# Changes to an antibody Fv against small ribosomal subunit protein uS17c

The target, small ribosomal subunit protein uS17c: MAKKETSGIVVSNKMNKTIVVAVKKQIPHKKYGKIITKTNKYYAHDSFNECCIGDRVKIQEIRPLSKNKRWNLIELITKK

The starting Fv, with heavy (HC) and light (LC) chains each numbered sequentially: VH: QVQLVQSGAEVKKPGASVKVSCKASGYMLTKYAIHWVRQAPGQGLEYMGWIKQSKGKINYAQKFQGRVTMTRDTSISTVYMEVRRLRSDDTAVYYCATFLPVDNVWGQGTLVTVSS VL: DIVMTQSPSSLSASVGDRVTITCRASQNIGDNLHWYQHEPGKAPKLLIYAADTLAGGVTSRFSGSGSGTDFTLTISTLQPEDFATYYCLQLYSSIPTFGGGTKVDIK

The two are predicted to dock like this:
């Protein structure tokens, strides 16, 4: 089974070698049928502290490095 | 496309210093950490350290702490790696690289020969 | 520093063979294990990242497995272009470390 990849915006880089990435996903509202946006936050490993708040990044799901950190940084997205 | 282009081969005597340059083209150099790796003849790859340009953050592998200095000139998208007090066992090909999987890019390598 | 122990240090194989190379980390690194191919005169080439994910443009003959401390690179059907030296690299810590390498020679 291929590991999940997703992209989002870095909202925190205060922890050493760890970024918090906000990932927005549009889902249908079960009862009303309209599209709503759900934001999930993921902890990702950034070994070299490469990210700044506001950066768009791609992260890959991994086997946990700690209880909360289940993702790796794999790309700093520089294209619009 | 991103490319890392290194300075040319050098021949040095023991006790001298060498400064190898690594220029990024098509790249925002300040966005990525630049890593330095060397390979001595008949030996494996050896990690030396990295420099993150935007914040001036630098980490050296313990073996090289005190002998290696990394610097940068963002106006020309270039990082430098200097090895001081050269010994014959510093003879190696030196590489600069970026290590994110999507942008995993290596320079062509710089041969540094240290001989009396 | 995290010590990466790679085995074997060398092996001889024929075209068509299945080749298996192992790498062990001195501590848990999760999936932060990457495999490189290195031919003399060329820069190293990323084959596998995050233990088991094939890098872009790399043939599916290469595969990786493992997590934590024990990792394996497999070449399913060795081809002439696969005779090279292979290295594992951990990117978990702020100072990466390579394994000692595995030279794959033609028999």
């Amino acid at each position: 089974m291929a590991k999940k990849e997703t992209s989002g915006i870095v909202v925190s880089n205060k922890m050493n070698k760890t970024i918090v990435v906000a990932v927005k996903k549009q889902i249908p509202h079960k009862k009303y049928g309209k599209i709503i946006t759900k934001t999930n936050k993921y902890y990702a490993h950034d070994s070299f502290n490469e990210c700044c708040i506001g950066d768009r990044v791609k992260i890959q799901e991994i086997r946990p490095l700690s209880k909360n950190k289940r993702w790796n940084l794999i790309e700093l997205i520089t294209k619009k | 496309q991103v490319q890392l282009v290194q300075s040319g081969a050098e021949v040095k005597k023991p006790g001298a210093s060498v400064k190898v340059s690594c220029k990024a083209s098509g790249y925002m150099l300040t966005k990525y950490a630049i890593h330095w790796v060397r390979q001595a003849p008949g030996q494996g790859l050896e990690y030396m350290g990295w420099i993150k340009q935007s914040k001036g953050k630098i980490n050296y592998a313990q073996k090289f702490q005190g002998r290696v200095t990394m610097t940068r000139d963002t106006s020309i998208s270039t990082v430098y790696m200097e090895v001081r007090r050269l010994r014959s066992d510093d003879t190696a090909v030196y590489y600069c690289a970026t290590f994110l999987p999507v942008d995993n890019v290596w320079g062509q390598g710089t041969l540094v020969t240290v001989s009396s | 520093d995290i010590v990466m122990t790679q085995s074997p240090s060398s092996l001889s194989a024929s075209v068509g063979d299945r080749v298996t190379i192992t790498c062990r980390a001195s501590q848990n690194i999760g999936d932060n294990l990457h495999w490189y191919q290195h031919e003399p005169g060329k820069a190293p080439k990323l084959l596998i990242y995050a233990a088991d994910t094939l890098a872009g443009g790399v043939t599916s003959r290469f595969s990786g497995s493992g997590s934590g401390t024990d990792f394996t690179l497999t070449i399913s059907t060795l081809q002439p272009e696969d005779f090279a030296t292979y290295y594992c690299l951990q990117l978990y810590s702020s100072i990466p470390t390579f394994g000692g390498g595995t030279k794959v020679d033609i028999k």

Every structure and effect described here came from computer prediction, not from measurement.

Round 1. Changing LC asparagine 32 to leucine, in CDR-L1, strengthened the modelled interaction. The asparagine had hydrogen-bonded to target Asn72, whereas leucine nestled against target His45, Leu65 and Asn72, suggesting that this partly nonpolar patch gained more from being covered than from one polar bond. Elsewhere, HC Leu100 met target Glu50 and LC Tyr49 met target Ile74. This became the working design.

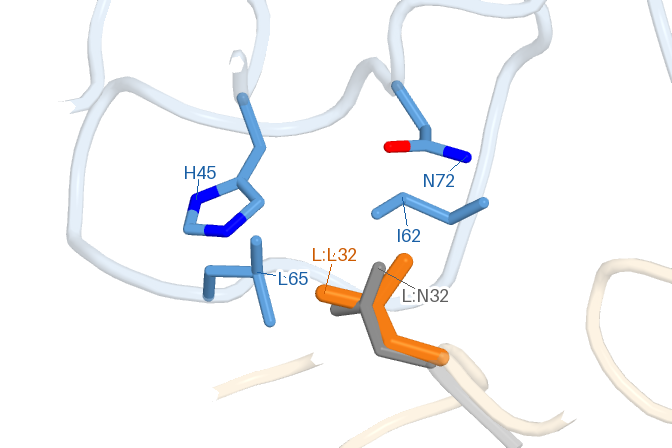
LC asparagine 32 (gray) to leucine (orange), with target His45, Ile62, Leu65 and Asn72 in blue. These views use one predicted model apiece and draw its polar contacts as dashes; some don't hold up in repeat predictions, and the text doesn't count them.

Round 2. HC lysine 57 to glutamate, in CDR-H2, left the modelled interaction about level and was not kept. Lysine had only grazed target Asn16 and Asn49, and glutamate grazed Asn49 alone. The position was probably too peripheral for its charge to matter.

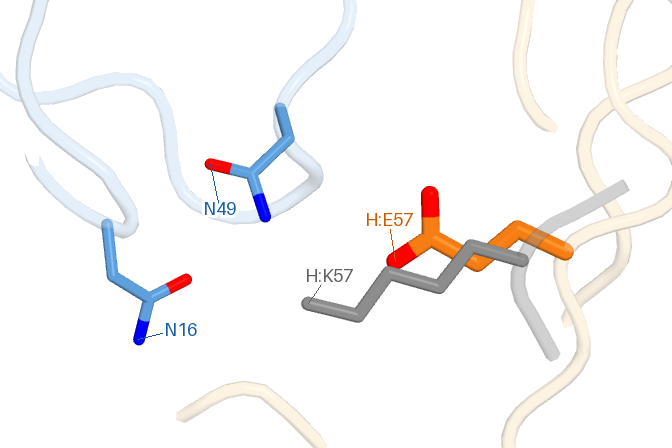
HC lysine 57 to glutamate, with target Asn16 and Asn49.

Round 3. LC tyrosine 49 to leucine, in the framework, came with LC threonine 53 to aspartate, in CDR-L2, and the modelled interaction became far weaker. The tyrosine had rested on target Ile74, and the threonine had hydrogen-bonded to target Gln60. The variant could not be placed reliably on the target, so its contacts were unknown, and neither change could be blamed alone. Both were dropped.

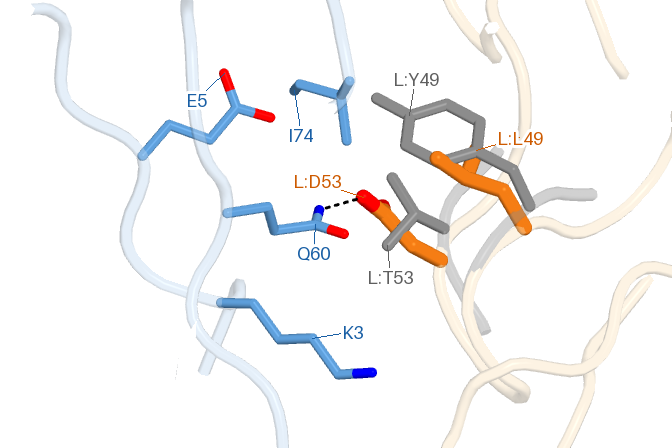
LC tyrosine 49 to leucine and threonine 53 to aspartate, with target Lys3, Glu5, Gln60 and Ile74.

Round 4. With HC leucine 100 to tyrosine, in CDR-H3, the modelled interaction got weaker. Leucine had lain against target Glu50, Leu73, Glu75 and Leu76. Tyrosine retained similar packing and hydrogen-bonded to Glu50, but the backbone hydrogen bond between HC Val102 and target Ile74 disappeared, as did LC contacts with target Ile74 and Arg63. The larger ring may have displaced its neighbours. Leucine stayed.

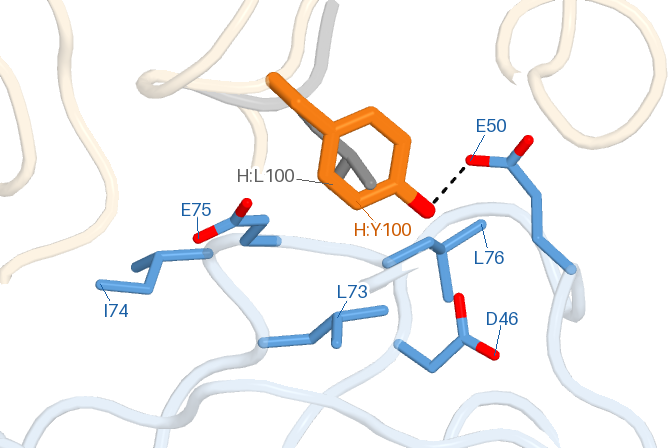
HC leucine 100 to tyrosine, with target Glu50 and Leu73 through Leu76.

Round 5. LC serine 93 to glycine, in CDR-L3, made little difference to the modelled interaction. Serine had merely brushed the target. The glycine backbone hydrogen-bonded to target Lys17, but LC Tyr92 lost its backbone bond to target His45, perhaps an even trade. The change was set aside.

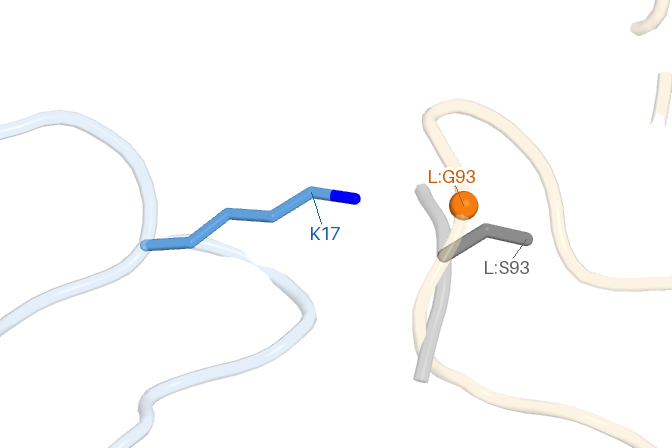
LC serine 93 to glycine, with target Lys17.

Round 6. HC tyrosine 27 to aspartate, in CDR-H1, was paired with LC aspartate 52 to threonine, in CDR-L2, and the modelled interaction held steady. The HC change gave up packing against target Thr78, while the LC change replaced a salt bridge to target Lys3 with a hydrogen bond. Neither original side chain seemed essential, though both remained in the working design.

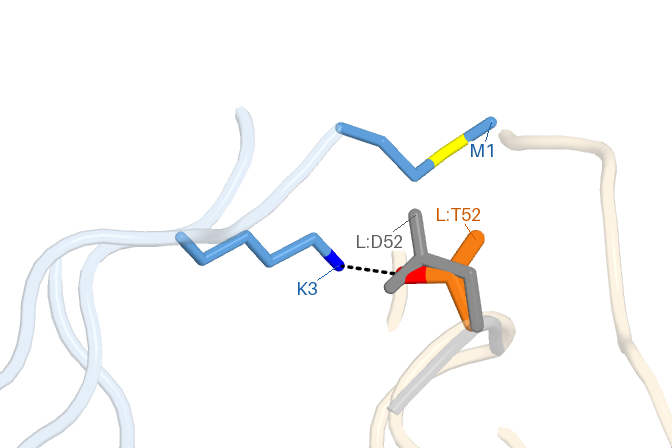
LC aspartate 52 to threonine, with target Met1 and Lys3.

Round 7. Together, HC phenylalanine 99 to tyrosine in CDR-H3 and LC leucine 91 to phenylalanine in CDR-L3 weakened the modelled interaction. Both original residues had pressed against target Phe48. HC Tyr99 still did, but LC Phe91 did not, although its backbone gained a bond to target His45. Poorer enclosure of Phe48 was one possible cause, but other contacts shifted too, and the changes were not tested separately. Neither was kept.

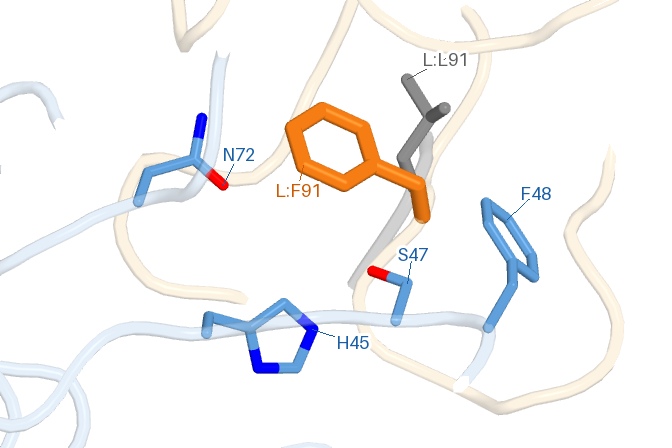
LC leucine 91 to phenylalanine, with target His45, Ser47, Phe48 and Asn72.

Round 8. After LC glycine 30 to methionine, in CDR-L1, the modelled interaction was much as before. Methionine reached target Ile62, but LC Leu32 and LC Tyr92 both came away from target Leu65. The added side chain apparently relocated packing without improving it, and glycine was retained.

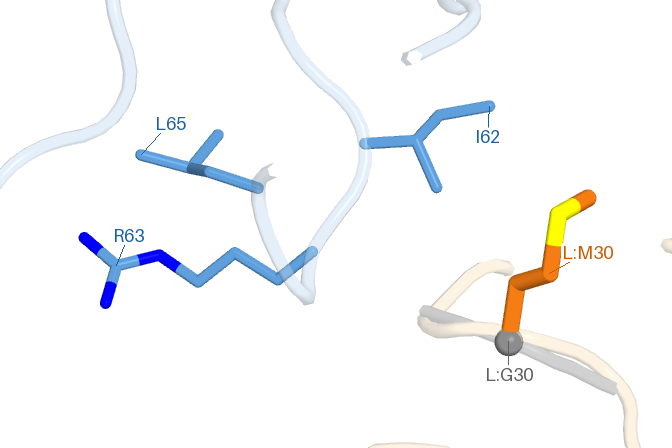
LC glycine 30 to methionine, with target Ile62, Arg63 and Leu65.

Round 9. LC serine 93 to asparagine, in CDR-L3, had no appreciable effect on the modelled interaction and was not adopted. Both residues only skimmed target Lys17, Ser47 and Phe48. Along with round 5, this suggested a tolerant position.

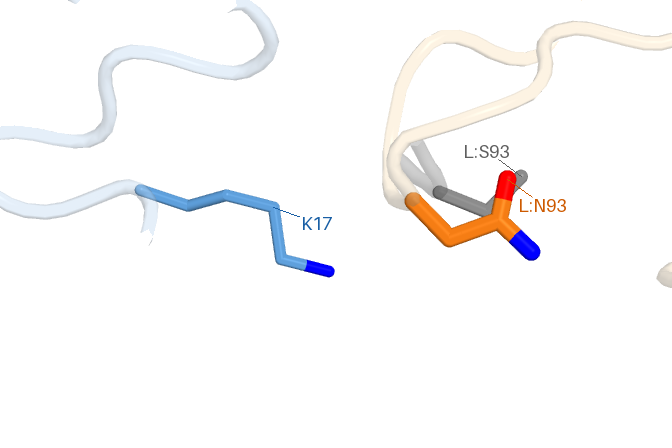
LC serine 93 to asparagine, with target Lys17.

Round 10. Combining HC tyrosine 32 to methionine, in CDR-H1, with HC leucine 100 to asparagine, in CDR-H3, made the modelled interaction weaker. Methionine scarcely reached target Leu76, where tyrosine had packed. Asparagine hydrogen-bonded to target Glu50 but gave up leucine's broad packing. Uncovering the nonpolar surface around target Leu73 and Leu76 plausibly explained the loss, and the pair was discarded.

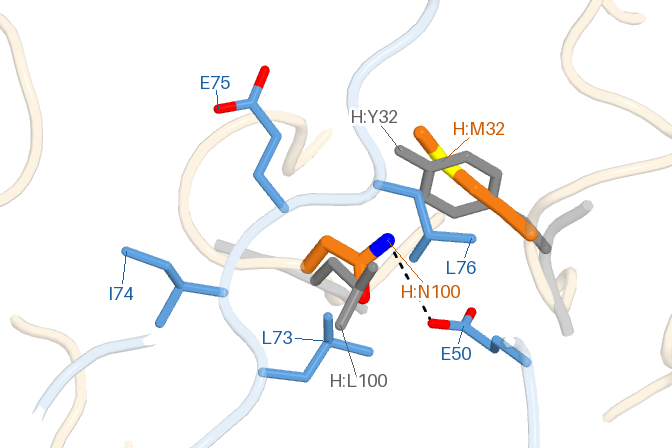
HC tyrosine 32 to methionine and leucine 100 to asparagine, with target Glu50 and Leu73 through Leu76.

Round 11. HC leucine 100 to arginine, in CDR-H3, gave a weaker modelled interaction. Arginine formed a salt bridge with target Glu50 and a hydrogen bond to the backbone of target Leu73, but lacked leucine's contacts with target Glu75 and Leu76. Burying a charge costs favourable contacts with water, and the new bonds apparently did not repay that and the lost packing. Leucine was kept.

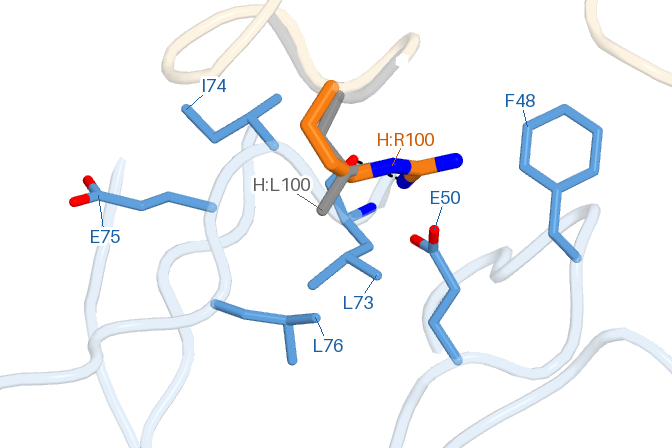
HC leucine 100 to arginine, with target Phe48, Glu50 and Leu73 through Leu76.

Round 12. With LC aspartate 31 to glutamate, in CDR-L1, the modelled interaction got stronger. In the working design, aspartate had touched target Ile62 and Arg63 and bonded to the Arg63 backbone. Glutamate let go of Ile62, kept the Arg63 contacts and added a salt bridge to target Lys3. Its extra methylene probably brought the same charge within better reach of the lysine. The change joined the working design.

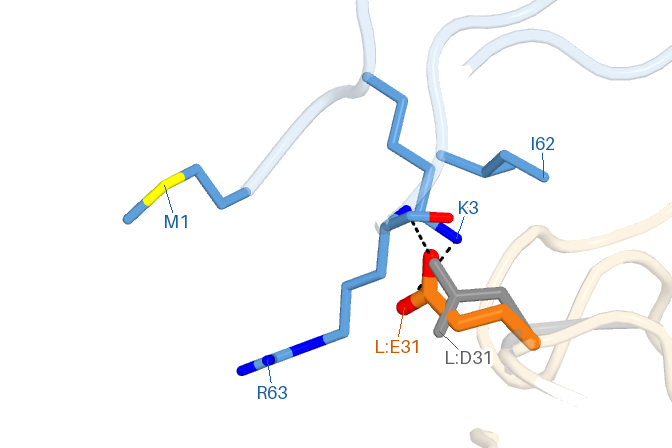
LC aspartate 31 to glutamate, with target Lys3, Ile62 and Arg63.

Round 13. Changing LC leucine 32 to tyrosine, in CDR-L1, weakened the modelled interaction. Tyrosine kept all of leucine's partners, reached target Ile62 and hydrogen-bonded to the backbone of target Trp71, so the contacts did not explain the result. The working design retained leucine.

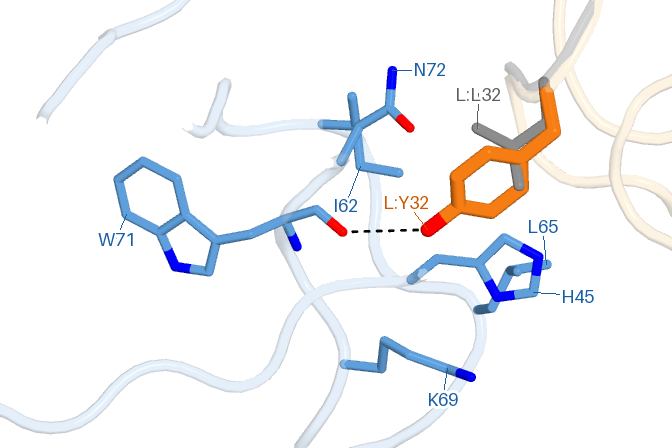
LC leucine 32 to tyrosine, with target His45, Ile62, Leu65, Trp71 and Asn72.

Round 14. HC valine 102 to isoleucine, in CDR-H3, left the modelled interaction essentially unchanged. Both residues lay against target Glu75 and made a backbone hydrogen bond with target Ile74. Isoleucine's extra packing against Ile74 brought no evident benefit, and valine stayed.

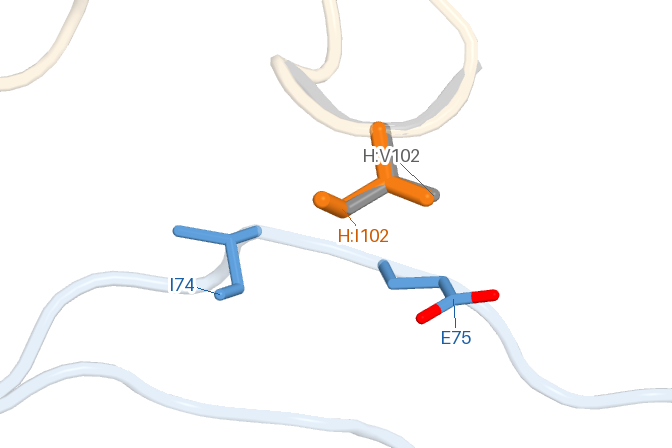
HC valine 102 to isoleucine, with target Ile74 and Glu75.

Round 15. Following LC leucine 91 to isoleucine, in CDR-L3, the modelled interaction was about the same. Either isomer bonded through its backbone to target Ser47 and leaned on target Phe48, so the two appeared interchangeable. The change was not carried forward.

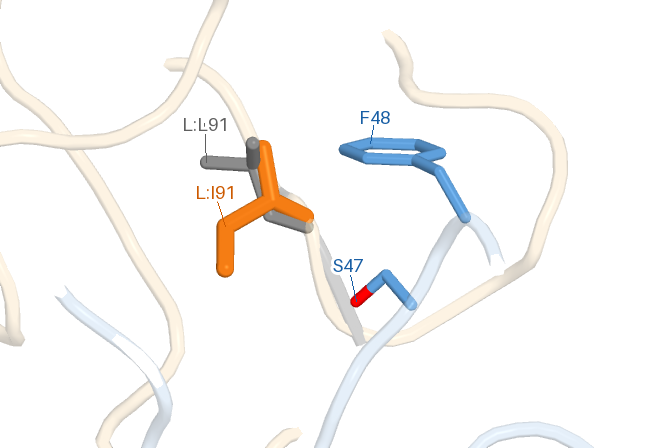
LC leucine 91 to isoleucine, with target Ser47 and Phe48.

Round 16. HC serine 54 to arginine, in CDR-H2, came with HC aspartate 103 to serine, in CDR-H3, and the modelled interaction grew stronger. HC Ser54 had hardly reached target Cys52. Arginine lay against it, bonded to the backbone of target Glu50 and formed a salt bridge with target Asp55. HC Ser103 made no lasting contact, but a negative charge near target Glu75 was now gone. Added attraction, relieved repulsion or both could have been responsible. Both changes entered the working design.

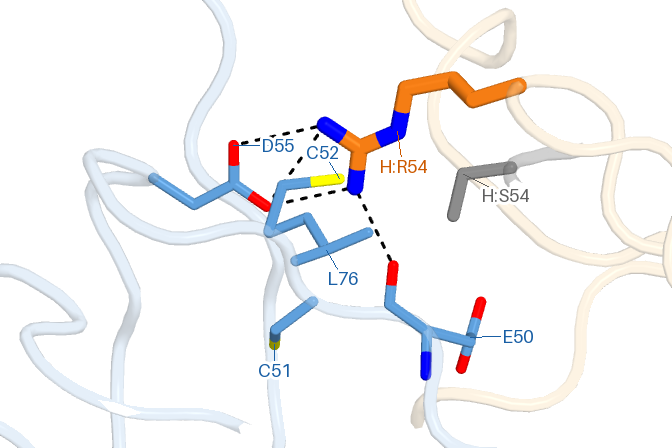
HC serine 54 to arginine, with target Glu50, Cys52 and Asp55.

Round 17. HC leucine 100 to serine and HC valine 102 to leucine, both in CDR-H3, produced a weaker modelled interaction. Serine replaced extensive packing with a hydrogen bond to the backbone of target Ile74. HC Leu102 kept valine's contacts and added target Lys58, while HC Phe99 left target Phe48. Earlier rounds made the loss of HC Leu100 the likelier cause, though this pair could not establish it. Neither change was kept.

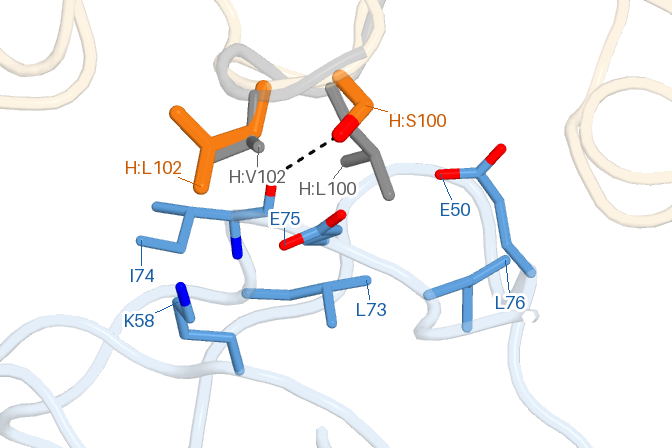
HC leucine 100 to serine and valine 102 to leucine, with target Glu50, Lys58 and Leu73 through Leu76.

The best design was the working design from round 16, carrying LC Glu31, LC Leu32, HC Arg54 and HC Ser103. Its modelled interaction was far stronger than the starting design's, and its interface was predicted with confidence.

Final sequence: VH: QVQLVQSGAEVKKPGASVKVSCKASGYMLTKYAIHWVRQAPGQGLEYMGWIKQRKGKINYAQKFQGRVTMTRDTSISTVYMEVRRLRSDDTAVYYCATFLPVSNVWGQGTLVTVSS VL: DIVMTQSPSSLSASVGDRVTITCRASQNIGELLHWYQHEPGKAPKLLIYAADTLAGGVTSRFSGSGSGTDFTLTISTLQPEDFATYYCLQLYSSIPTFGGGTKVDIK

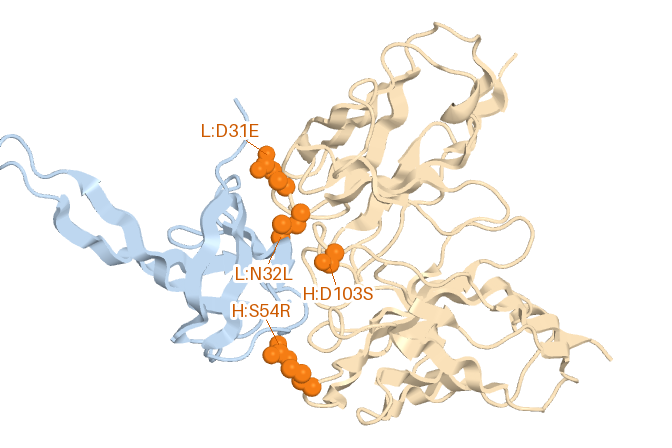
The final complex, with the target pale blue, the binder pale orange and side chains that differed from the start as orange spheres.

The predictions favored medium-sized nonpolar side chains at two sites: HC Leu100 against target Leu73 through Leu76, and LC Leu32 against target His45, Leu65 and Asn72. In the best design, HC His35, Trp50 and Phe99 joined LC Leu91 and Pro96 around target Phe48. HC Tyr32 covered target Leu76, and HC Val102 paired with the backbone of target Ile74.

Around this packing, the predictions favored complementary charges with enough reach. They preferred glutamate at LC 31, facing target Lys3 and Arg63, and the combination of arginine at HC 54, facing target Asp55, with neutral serine at HC 103 in place of an acid near target Glu75.

They argued against tyrosine at LC 32 and tyrosine or arginine at HC 100, despite the polar bonds these added. Small polar residues at HC 100 also fared poorly, though only paired changes tested them. Replacing LC Tyr49 and Thr53 together was especially costly, and enlarging HC Phe99 and LC Leu91 together was unfavorable too. Changes at the lightly engaged HC 57, LC 30 and LC 93 offered no predicted gain.